Q: What are the two proteins, and how does the starting design sit on the target?
Target, a bacterial ribonuclease H: MENMMKVTIYTDGACSGNPGAGGWAAVLMVADRKKEISGYEATTTNNRMELQAVIEALKCLKFSCEVDLYSDSAYVVNAFKQNWLGNWQKNGWKNAAKQDVSNKDQWQELLRLSKLHRITWHKVRGHSDNIYNNRCDELAVAAYKEAGKASKTGEK
Starting nanobody: QVQLQESGGGLVQPGGSLRLSCAASGSTSNIFTMGWYRQAPGKQRELVAAILVFGDAKYADSVKGRFTISRDNAKNTVYLQMNSLKPEDTAVYYCTAYDTKRSRDYWGQGTQVTVSS

The two are predicted to dock like this:
Amino acid sequence: MENMMKVTIYTDGACSGNPGAGGWAAVLMVADRKKEISGYEATTTNNRMELQAVIEALKCLKFSCEVDLYSDSAYVVNAFKQNWLGNWQKNGWKNAAKQDVSNKDQWQELLRLSKLHRITWHKVRGHSDNIYNNRCDELAVAAYKEAGKASKTGEK
Amino acid sequence: QVQLQESGGGLVQPGGSLRLSCAASGSTSNIFTMGWYRQAPGKQRELVAAILVFGDAKYADSVKGRFTISRDNAKNTVYLQMNSLKPEDTAVYYCTAYDTKRSRDYWGQGTQVTVSS
Repeated sequence: MENMMKVTIYTDGACSGNPGAGGWAAVLMVADRKKEISGYEATTTNNRMELQAVIEALKCLKFSCEVDLYSDSAYVVNAFKQNWLGNWQKNGWKNAAKQDVSNKDQWQELLRLSKLHRITWHKVRGHSDNIYNNRCDELAVAAYKEAGKASKTGEK
Repeated sequence: QVQLQESGGGLVQPGGSLRLSCAASGSTSNIFTMGWYRQAPGKQRELVAAILVFGDAKYADSVKGRFTISRDNAKNTVYLQMNSLKPEDTAVYYCTAYDTKRSRDYWGQGTQVTVSS
């Protein structure tokens, strides 16, 4: 049995349209300490931001951890609970129309990261009393709104 | 946007000690994880130690009990105290930092550590 560090992660994504400006956020916790991270994309979708939040949180860890990961996204959580990723690996990452599955790039990266850690996936109810999930939503929205202001003033 | 500068490497006799330092400069406000990798001639680069912004750290089995990683978040600096050095610790040691805003690992140029009689 490995002596792995235990990390609790909450994630959320937000987008002003579909597509539109979007943000992602995560809260990572070890024991009583927490750290918040966030970022934005100028043109993206809700599902891409939900995926990106998880990807970025796992990338922070840099060594194998035991992770309890909470997301309000059925899209993210069901992929692991219902083995979508396994089926996609077998069929070459194709949907029923024989086209690449949406967000294939992010799913492939998330699959790679998920193998580095021992992850338990928890579905949280969207817009619940969960303070950390609500905090992630605030951070994700704030991230793309601030980026929109900078972009309007000539920032790249 | 993040530059890493290692220092403290050198030549030391077996059983000796060295302290490596790595200062991060530039846009450093979003550095989450810092660490040290090493690469000996003809070998793959390997993780030596990593330390999260929380202060929690992980070590390679080969250095546990001999090496200690620490960080000073105010100075954006990570340290590696290397005690009881052995010839097999001879390598180039690279500092790394993970920037969450840019989703990017940054690497230093490396500092040589040589443990020899």

A: Ribonuclease H cuts the RNA strand of RNA-DNA hybrids. The structures and binding effects discussed here are all computed estimates, and none has been tested in the laboratory. Residues are numbered sequentially along each chain.

The nanobody uses all three of its variable loops. In CDR1, F32 rests against the target's L28, K35 and C60, while T33 hydrogen-bonds to the backbone of C60. In CDR2, F54 covers a strand patch formed by the target's L28, V30, R33, K34 and K35, L52 meets M5, L61 and F63, A50 touches F63, and D56 forms a salt bridge with R33. In CDR3, Y98 hydrogen-bonds to the target's E56 and lies against K59, C60 and K62, T100 sits on I37, S103 hydrogen-bonds to E56 and K59, and D105 pairs with K62. The target thus offers greasy patches edged with charge, mostly positive.

Q: Round one makes a single edit in CDR1, F to I at position 32. How does it fare?

A: Predicted binding is far weaker, so the starting design remains the incumbent. F32 touches the target's L28, K35 and C60; with I32 the model finds no pose it can trust, so the new contacts can't be read. Isoleucine is greasy but has no aromatic ring, which suggests that greasiness alone doesn't replace F32 here.

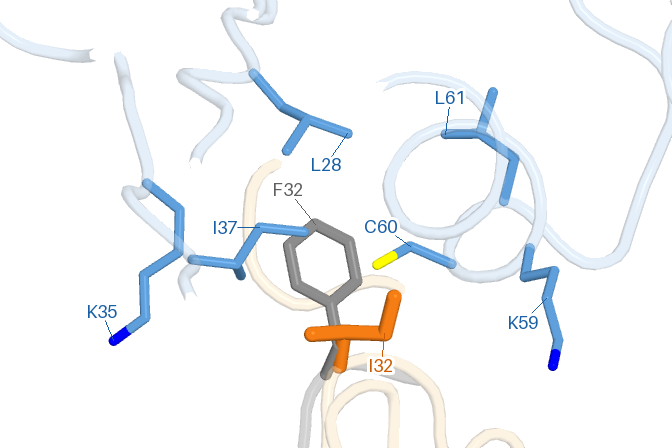
Close-up of F to I at position 32, laid onto the earlier pose, with the old side chain gray, the new one orange and the target's L28, K35, I37, K59, C60 and L61 blue. Dashes in these pictures mark polar contacts in a single prediction; a bond that most other predictions lack is treated as absent in the text.

Q: Round two pairs F to N at position 32 with D to S at position 56, in CDR2. What is the result?

A: The pair comes out far behind in the prediction, and the incumbent stands. Before the edits, F32 covers the target's L28, K35 and C60, and D56 touches M5 and pairs with R33. Afterwards the placement is too uncertain to interpret. N32 is polar where a greasy ring was, and S56 has no charge to offer R33; either loss could matter, and the round can't separate them.

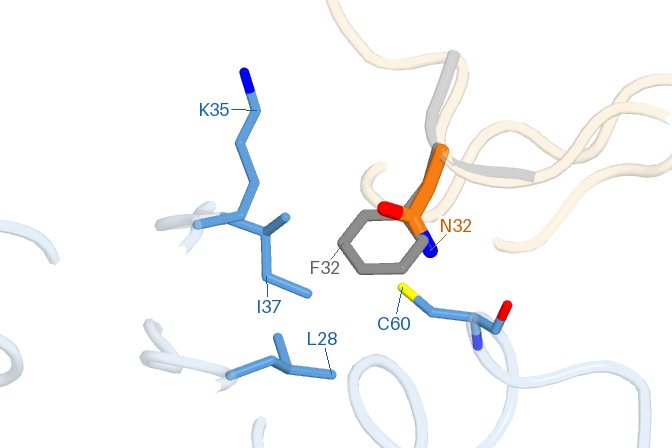
Close-up of F to N at position 32, laid onto the earlier pose, with the target's L28, K35, I37 and C60.

Q: Round three combines F to R at position 32 with S to Q at position 103, in CDR3. Does the prediction favor it?

A: No, predicted affinity is much lower and the incumbent is unchanged. F32 leaves its contacts with the target's L28, K35 and C60, S103 gives up hydrogen bonds to E56 and K59, and no reliable pose replaces them. R32 would bring positive charge close to the target's K35, a likely source of repulsion, though Q103 may share the blame.

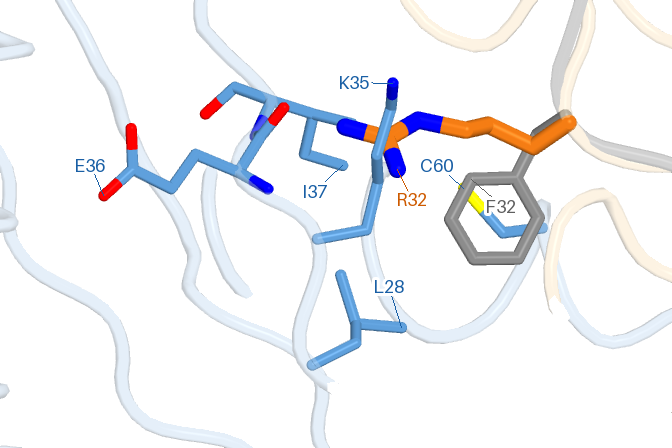
Close-up of F to R at position 32, laid onto the earlier pose, with the target's L28, K35, E36, I37 and C60.

Q: Round four trims a CDR3 side chain, T to A at position 100. What follows?

A: A large predicted loss, so the edit is dropped. T100 sits against the target's I37, and with A100 the modelled complex is no longer dependable. Alanine is smaller and offers I37 less surface, but that seems a modest change for so large a drop, and the contacts don't fully explain it.

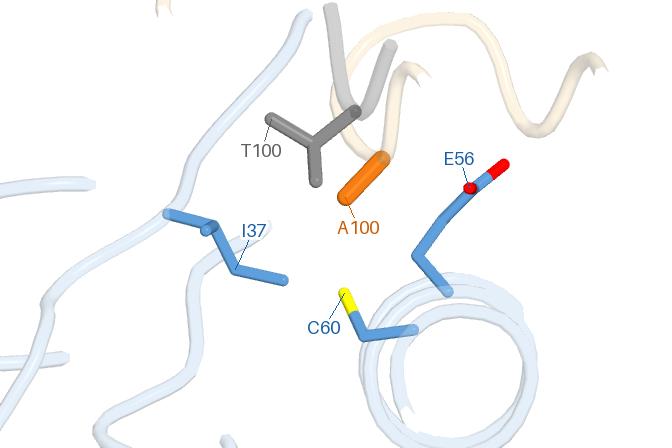
Close-up of T to A at position 100, laid onto the earlier pose, with the target's I37, E56 and C60.

Q: Round five returns to CDR1 with F to V at position 32. How does that compare?

A: V32 makes a far poorer predicted binder, and the incumbent holds. The F32 contacts with the target's L28, K35 and C60 give way to an unreliable pose. Valine is greasy but much smaller than phenylalanine, so it probably covers less of this patch.

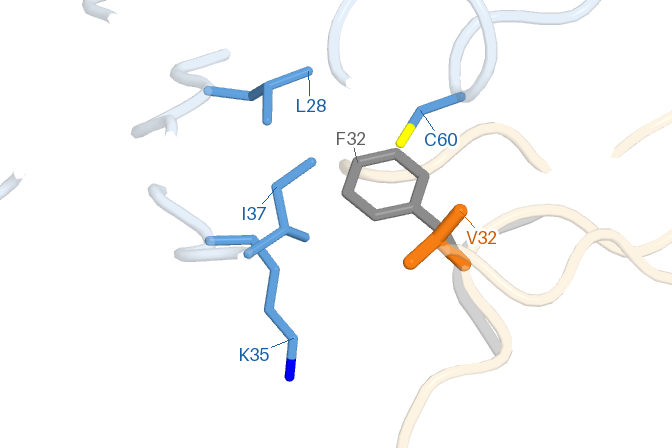
Close-up of F to V at position 32, laid onto the earlier pose, with the target's L28, K35, I37 and C60.

Q: Round six makes two CDR3 edits, Y to F at position 98 and D to I at position 105. What do they do?

A: Together they leave predicted binding far weaker, and neither is kept. Y98 hydrogen-bonds to the target's E56 and rests on K59, C60 and K62, while D105 forms a salt bridge with K62. The edited complex has no trustworthy pose. F98 lacks the hydroxyl needed for a side-chain hydrogen bond, and I105 lacks the charge that attracts K62, so both are plausible causes.

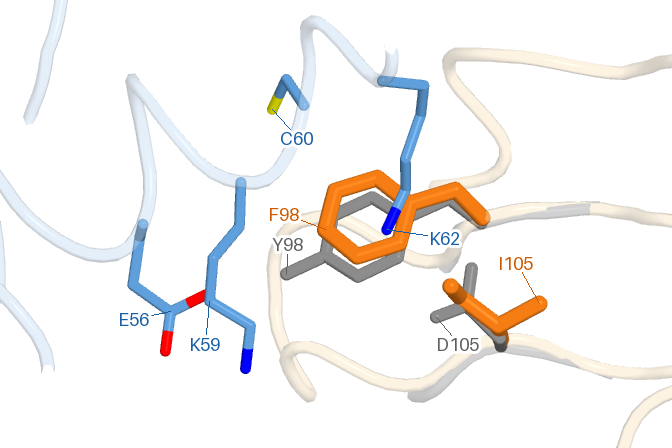
Close-up of Y to F at position 98 and D to I at position 105, laid onto the earlier pose, with the target's E56, K59, C60 and K62.

Q: Round seven enlarges a CDR2 side chain, A to L at position 50. Where does it land?

A: It comes out ahead in the prediction, and L50 is carried forward in a new incumbent. A50 touches only the target's F63, while L50 reaches both F63 and K62, and T100 also gains contact with C60. The likely reason is simple: a larger greasy side chain covers more of F63 and its surroundings.

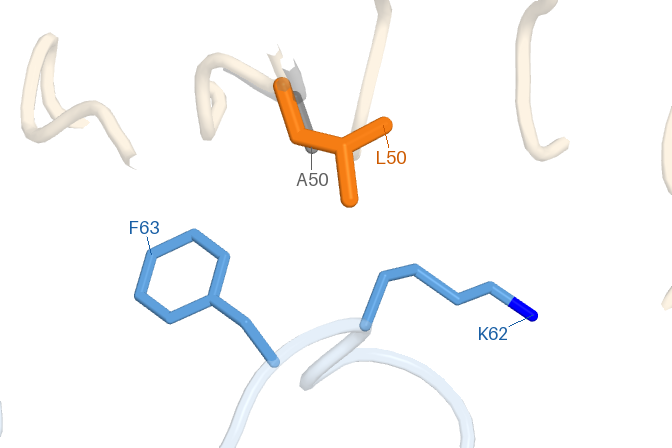
Close-up of A to L at position 50, with the target's K62 and F63.

Q: Round eight works on that new incumbent, with G to Y at position 55 in CDR2 and D to A at position 105. What happens?

A: Predicted affinity falls sharply, and the L50 design stays. G55 makes only marginal contact with the target's R33, and D105 holds its salt bridge with K62; after the edits, no pose is firm enough to read. Y55 adds bulk at a snug spot and A105 removes a charge, but nothing here tells their effects apart.

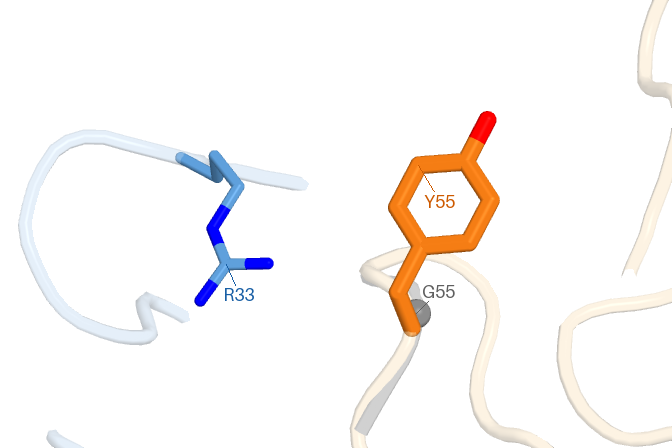
Close-up of G to Y at position 55, laid onto the earlier pose, with the target's R33.

Q: Round nine edits CDR2 twice, L to D at position 52 and A to I at position 57. Is that an improvement?

A: No, it is a poorer predicted binder, by a plain margin, and the incumbent remains. L52 sits on the target's M5 and F63, and A57 lies just at the edge of F63. After the edits the nanobody adopts a different pose, in which neither position keeps a steady contact. D52 puts a charge where a greasy side chain met greasy residues, a probable contributor, though I57 changes at the same time.

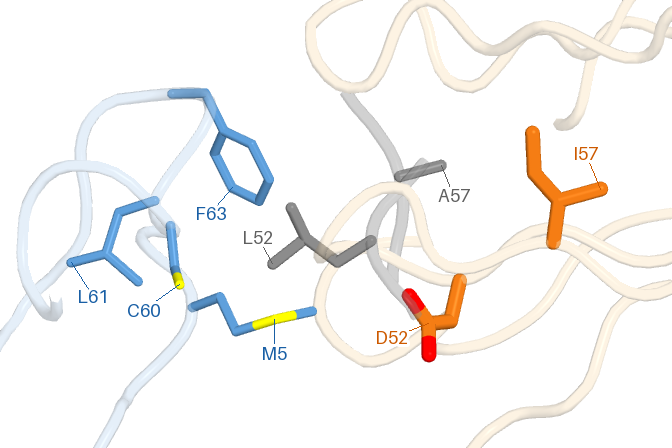
Close-up of L to D at position 52 and A to I at position 57, with the target's M5, C60, L61 and F63.

Q: Round ten removes a charge in CDR2, D to N at position 56. What changes?

A: Almost nothing: predicted binding is about level, and the incumbent is kept. In the L50 design, D56 touches the target's M5 but no longer shows its earlier salt bridge with R33, and N56 touches M5 as well. Asparagine is close to aspartate in size, so with the salt bridge already absent, the lost charge seems to cost little.

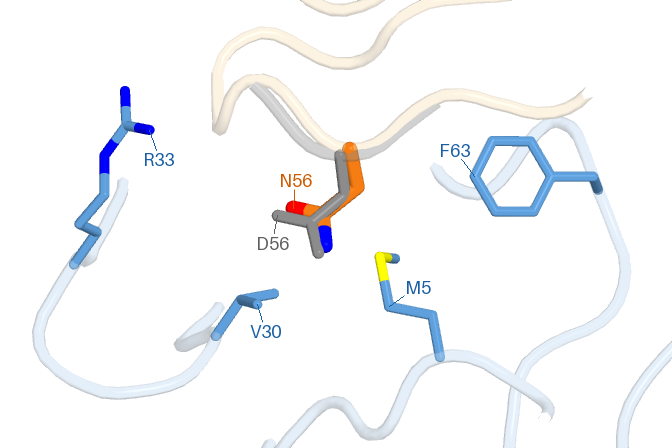
Close-up of D to N at position 56, with the target's M5, V30, R33 and F63.

Q: Round eleven tries F to V at position 32 on the L50 incumbent. How does it do?

A: It falls far behind in the prediction, and F32 stays. Instead of meeting the target's L28, K35 and C60, V32 touches E138, because the nanobody shifts to a different pose. The smaller side chain may anchor this site too weakly on its own.

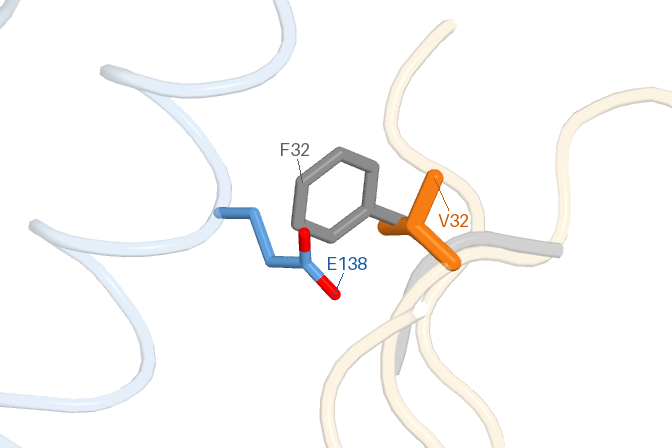
Close-up of F to V at position 32, with the old binder laid onto the new pose and the target's E138.

Q: Round twelve joins two edits, F to V at position 32 and D to N at position 56. What does the pair do?

A: The pair gives a predicted gain, and both edits enter the incumbent. V32 keeps only C60 of the three target residues F32 touched, and N56 still meets M5. Elsewhere in CDR1, the S29 backbone hydrogen-bonds to the target's K35, and N30 touches I37 and hydrogen-bonds to the backbone of S38, while S103 loses its bond to K59. The new CDR1 contacts may outweigh what is lost. On this same background V32 alone is far worse and N56 alone is neutral, so the gain belongs to the combination; why the two need each other isn't clear from the contacts.

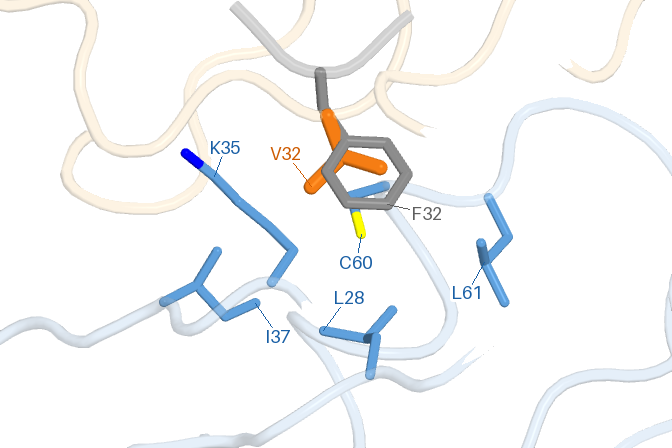
Close-up of F to V at position 32, with the target's L28, K35, I37, C60 and L61.

Q: Round thirteen edits one of those CDR1 residues, N to W at position 30. What is the outcome?

A: Predicted binding is far weaker, so N30 is retained. N30 touches the target's I37 and hydrogen-bonds to the backbone of S38, whereas W30 leaves the model without a confident placement. Tryptophan is much bulkier and lacks asparagine's amide, so it probably can't fill the same role.

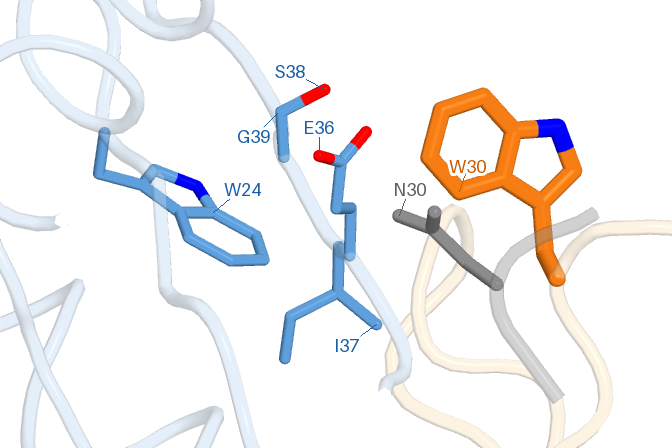
Close-up of N to W at position 30, with the target's W24, E36, I37, S38 and G39.

Q: Round fourteen adds a hydroxyl in CDR2, F to Y at position 54. Does it help?

A: It brings a large predicted loss, and the incumbent keeps F54. That residue covers the target's L28, V30, R33, K34 and K35, and its backbone hydrogen-bonds to R33. With Y54 the pose becomes unreliable. The added polar group may sit poorly in a largely greasy contact, although the uncertain model can't confirm this.

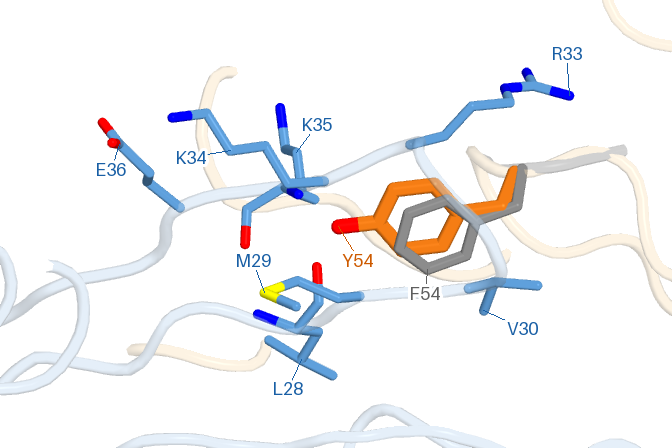
Close-up of F to Y at position 54, laid onto the earlier pose, with the target's L28, M29, V30, R33, K34, K35 and E36.

Q: Round fifteen pairs F to W at position 54 with T to V at position 100. How do they fare?

A: They make a far poorer predicted binder, and both are rejected. W54 keeps most of F54's contacts, including the backbone hydrogen bond to the target's R33, but exchanges K34 for L61. V100 still touches I37 and C60 but loses E56, and N30 loses its contacts with I37 and S38. The larger ring may disturb the neighboring fit, but V100 could contribute too.

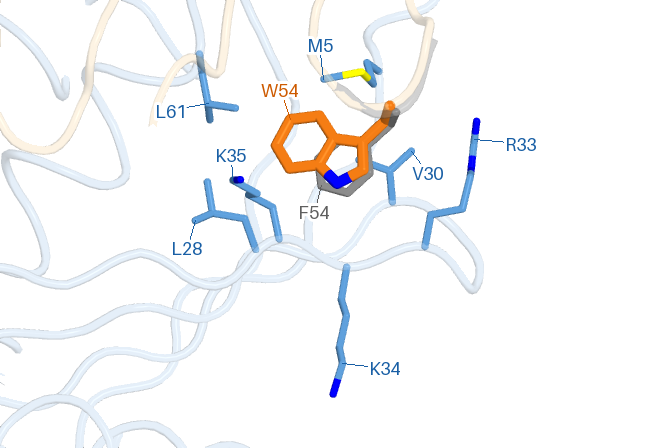
Close-up of F to W at position 54, with the target's M5, L28, V30, R33, K34, K35 and L61.

Q: Round sixteen edits CDR2, L to P at position 50. What does the prediction say?

A: Predicted affinity is much lower, so L50 stays. L50 touches the target's K62 and F63; P50 reaches only F63, and T100 loses its contact with E56. Proline is smaller than leucine, which fits the reduced coverage, though these small changes hardly account for the size of the drop.

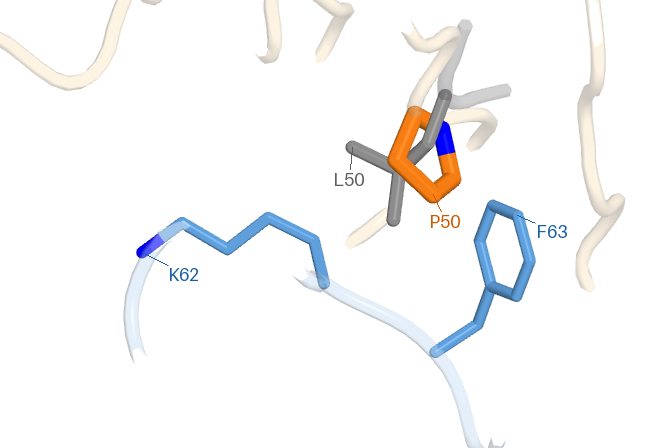
Close-up of L to P at position 50, with the target's K62 and F63.

Q: Round seventeen puts a charge into CDR3, Y to D at position 98. What becomes of the interface?

A: The edit comes out far behind in the prediction, and the incumbent is untouched. Y98 hydrogen-bonds to the target's E56 and rests on K59, C60 and K62; D98 keeps only K62. Aspartate has no ring to spread over these residues, and its negative charge is likely to be unwelcome near E56.

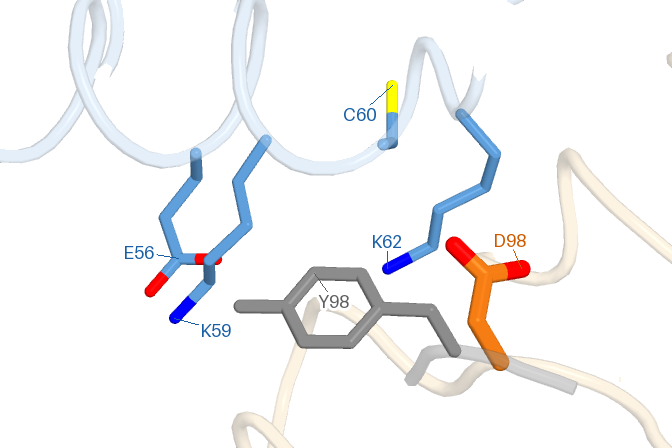
Close-up of Y to D at position 98, with the target's E56, K59, C60 and K62.

Q: Round eighteen introduces two tyrosines, L to Y at position 50 and T to Y at position 100. Do they find room?

A: Apparently not: predicted binding is far weaker, and neither is kept. L50 touches the target's K62 and F63, and T100 touches I37, E56 and C60, but the double edit yields no dependable pose. Tyrosine is far larger than threonine, so crowding at position 100 is plausible, but Y50 may be equally responsible.

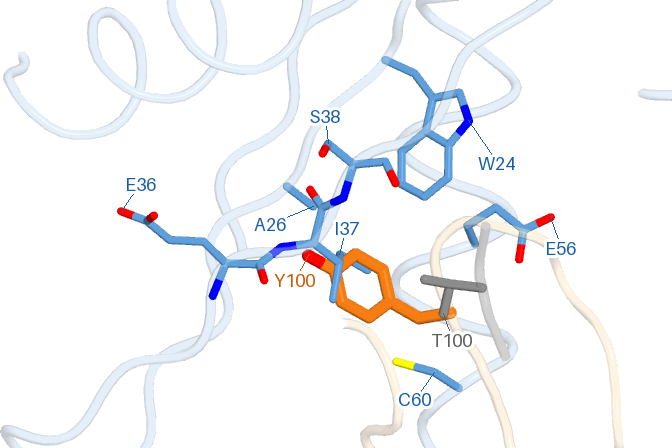
Close-up of T to Y at position 100, laid onto the earlier pose, with the target's W24, A26, E36, I37, S38, E56 and C60.

Q: Which design is best overall?

A: It is the incumbent from round twelve, carrying L50, V32 and N56. Its predicted binding is far stronger than the starting design's, and its modelled interface is confident.
Best design: QVQLQESGGGLVQPGGSLRLSCAASGSTSNIVTMGWYRQAPGKQRELVALILVFGNAKYADSVKGRFTISRDNAKNTVYLQMNSLKPEDTAVYYCTAYDTKRSRDYWGQGTQVTVSS

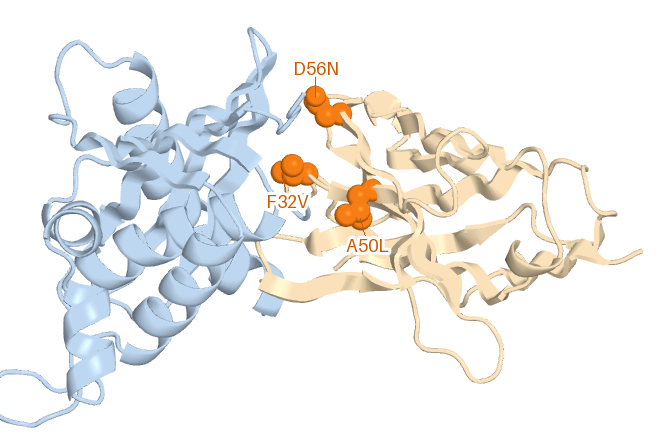
The whole final complex, with the target pale blue, the binder pale orange and the side chains that differ from the start shown as orange spheres.

Q: What, then, does this target want from a binder?

A: The predictions favor greasy side chains over its greasy patches, with a few well-placed polar partners around them. At position 50, leucine suits the target's F63 and K62 better than alanine or proline. At position 54, phenylalanine fits the patch from L28 to K35; tyrosine fails there alone, and tryptophan fails alongside another edit. L52 matches M5 and F63, and the one test of a charge there, also a paired edit, comes out behind.

In CDR3, position 98 wants tyrosine, whose ring and hydrogen bond serve the target's K59, C60, K62 and E56; aspartate is a poor substitute, and phenylalanine fails in a pair. Position 100 favors threonine: alanine fails alone, valine and tyrosine in pairs. D105 suits the positive K62, but it is only ever replaced together with another residue, so its own weight is unknown.

CDR1 depends most on context. Valine at position 32 is favored only together with N56, in a design where N30 bonds to the backbone of S38, and tryptophan at position 30 is disfavored. What to avoid, then, is bulk at positions 30 and probably 100, charge at position 98 and probably 52, and the assumption that an edit that fails alone must also fail in company.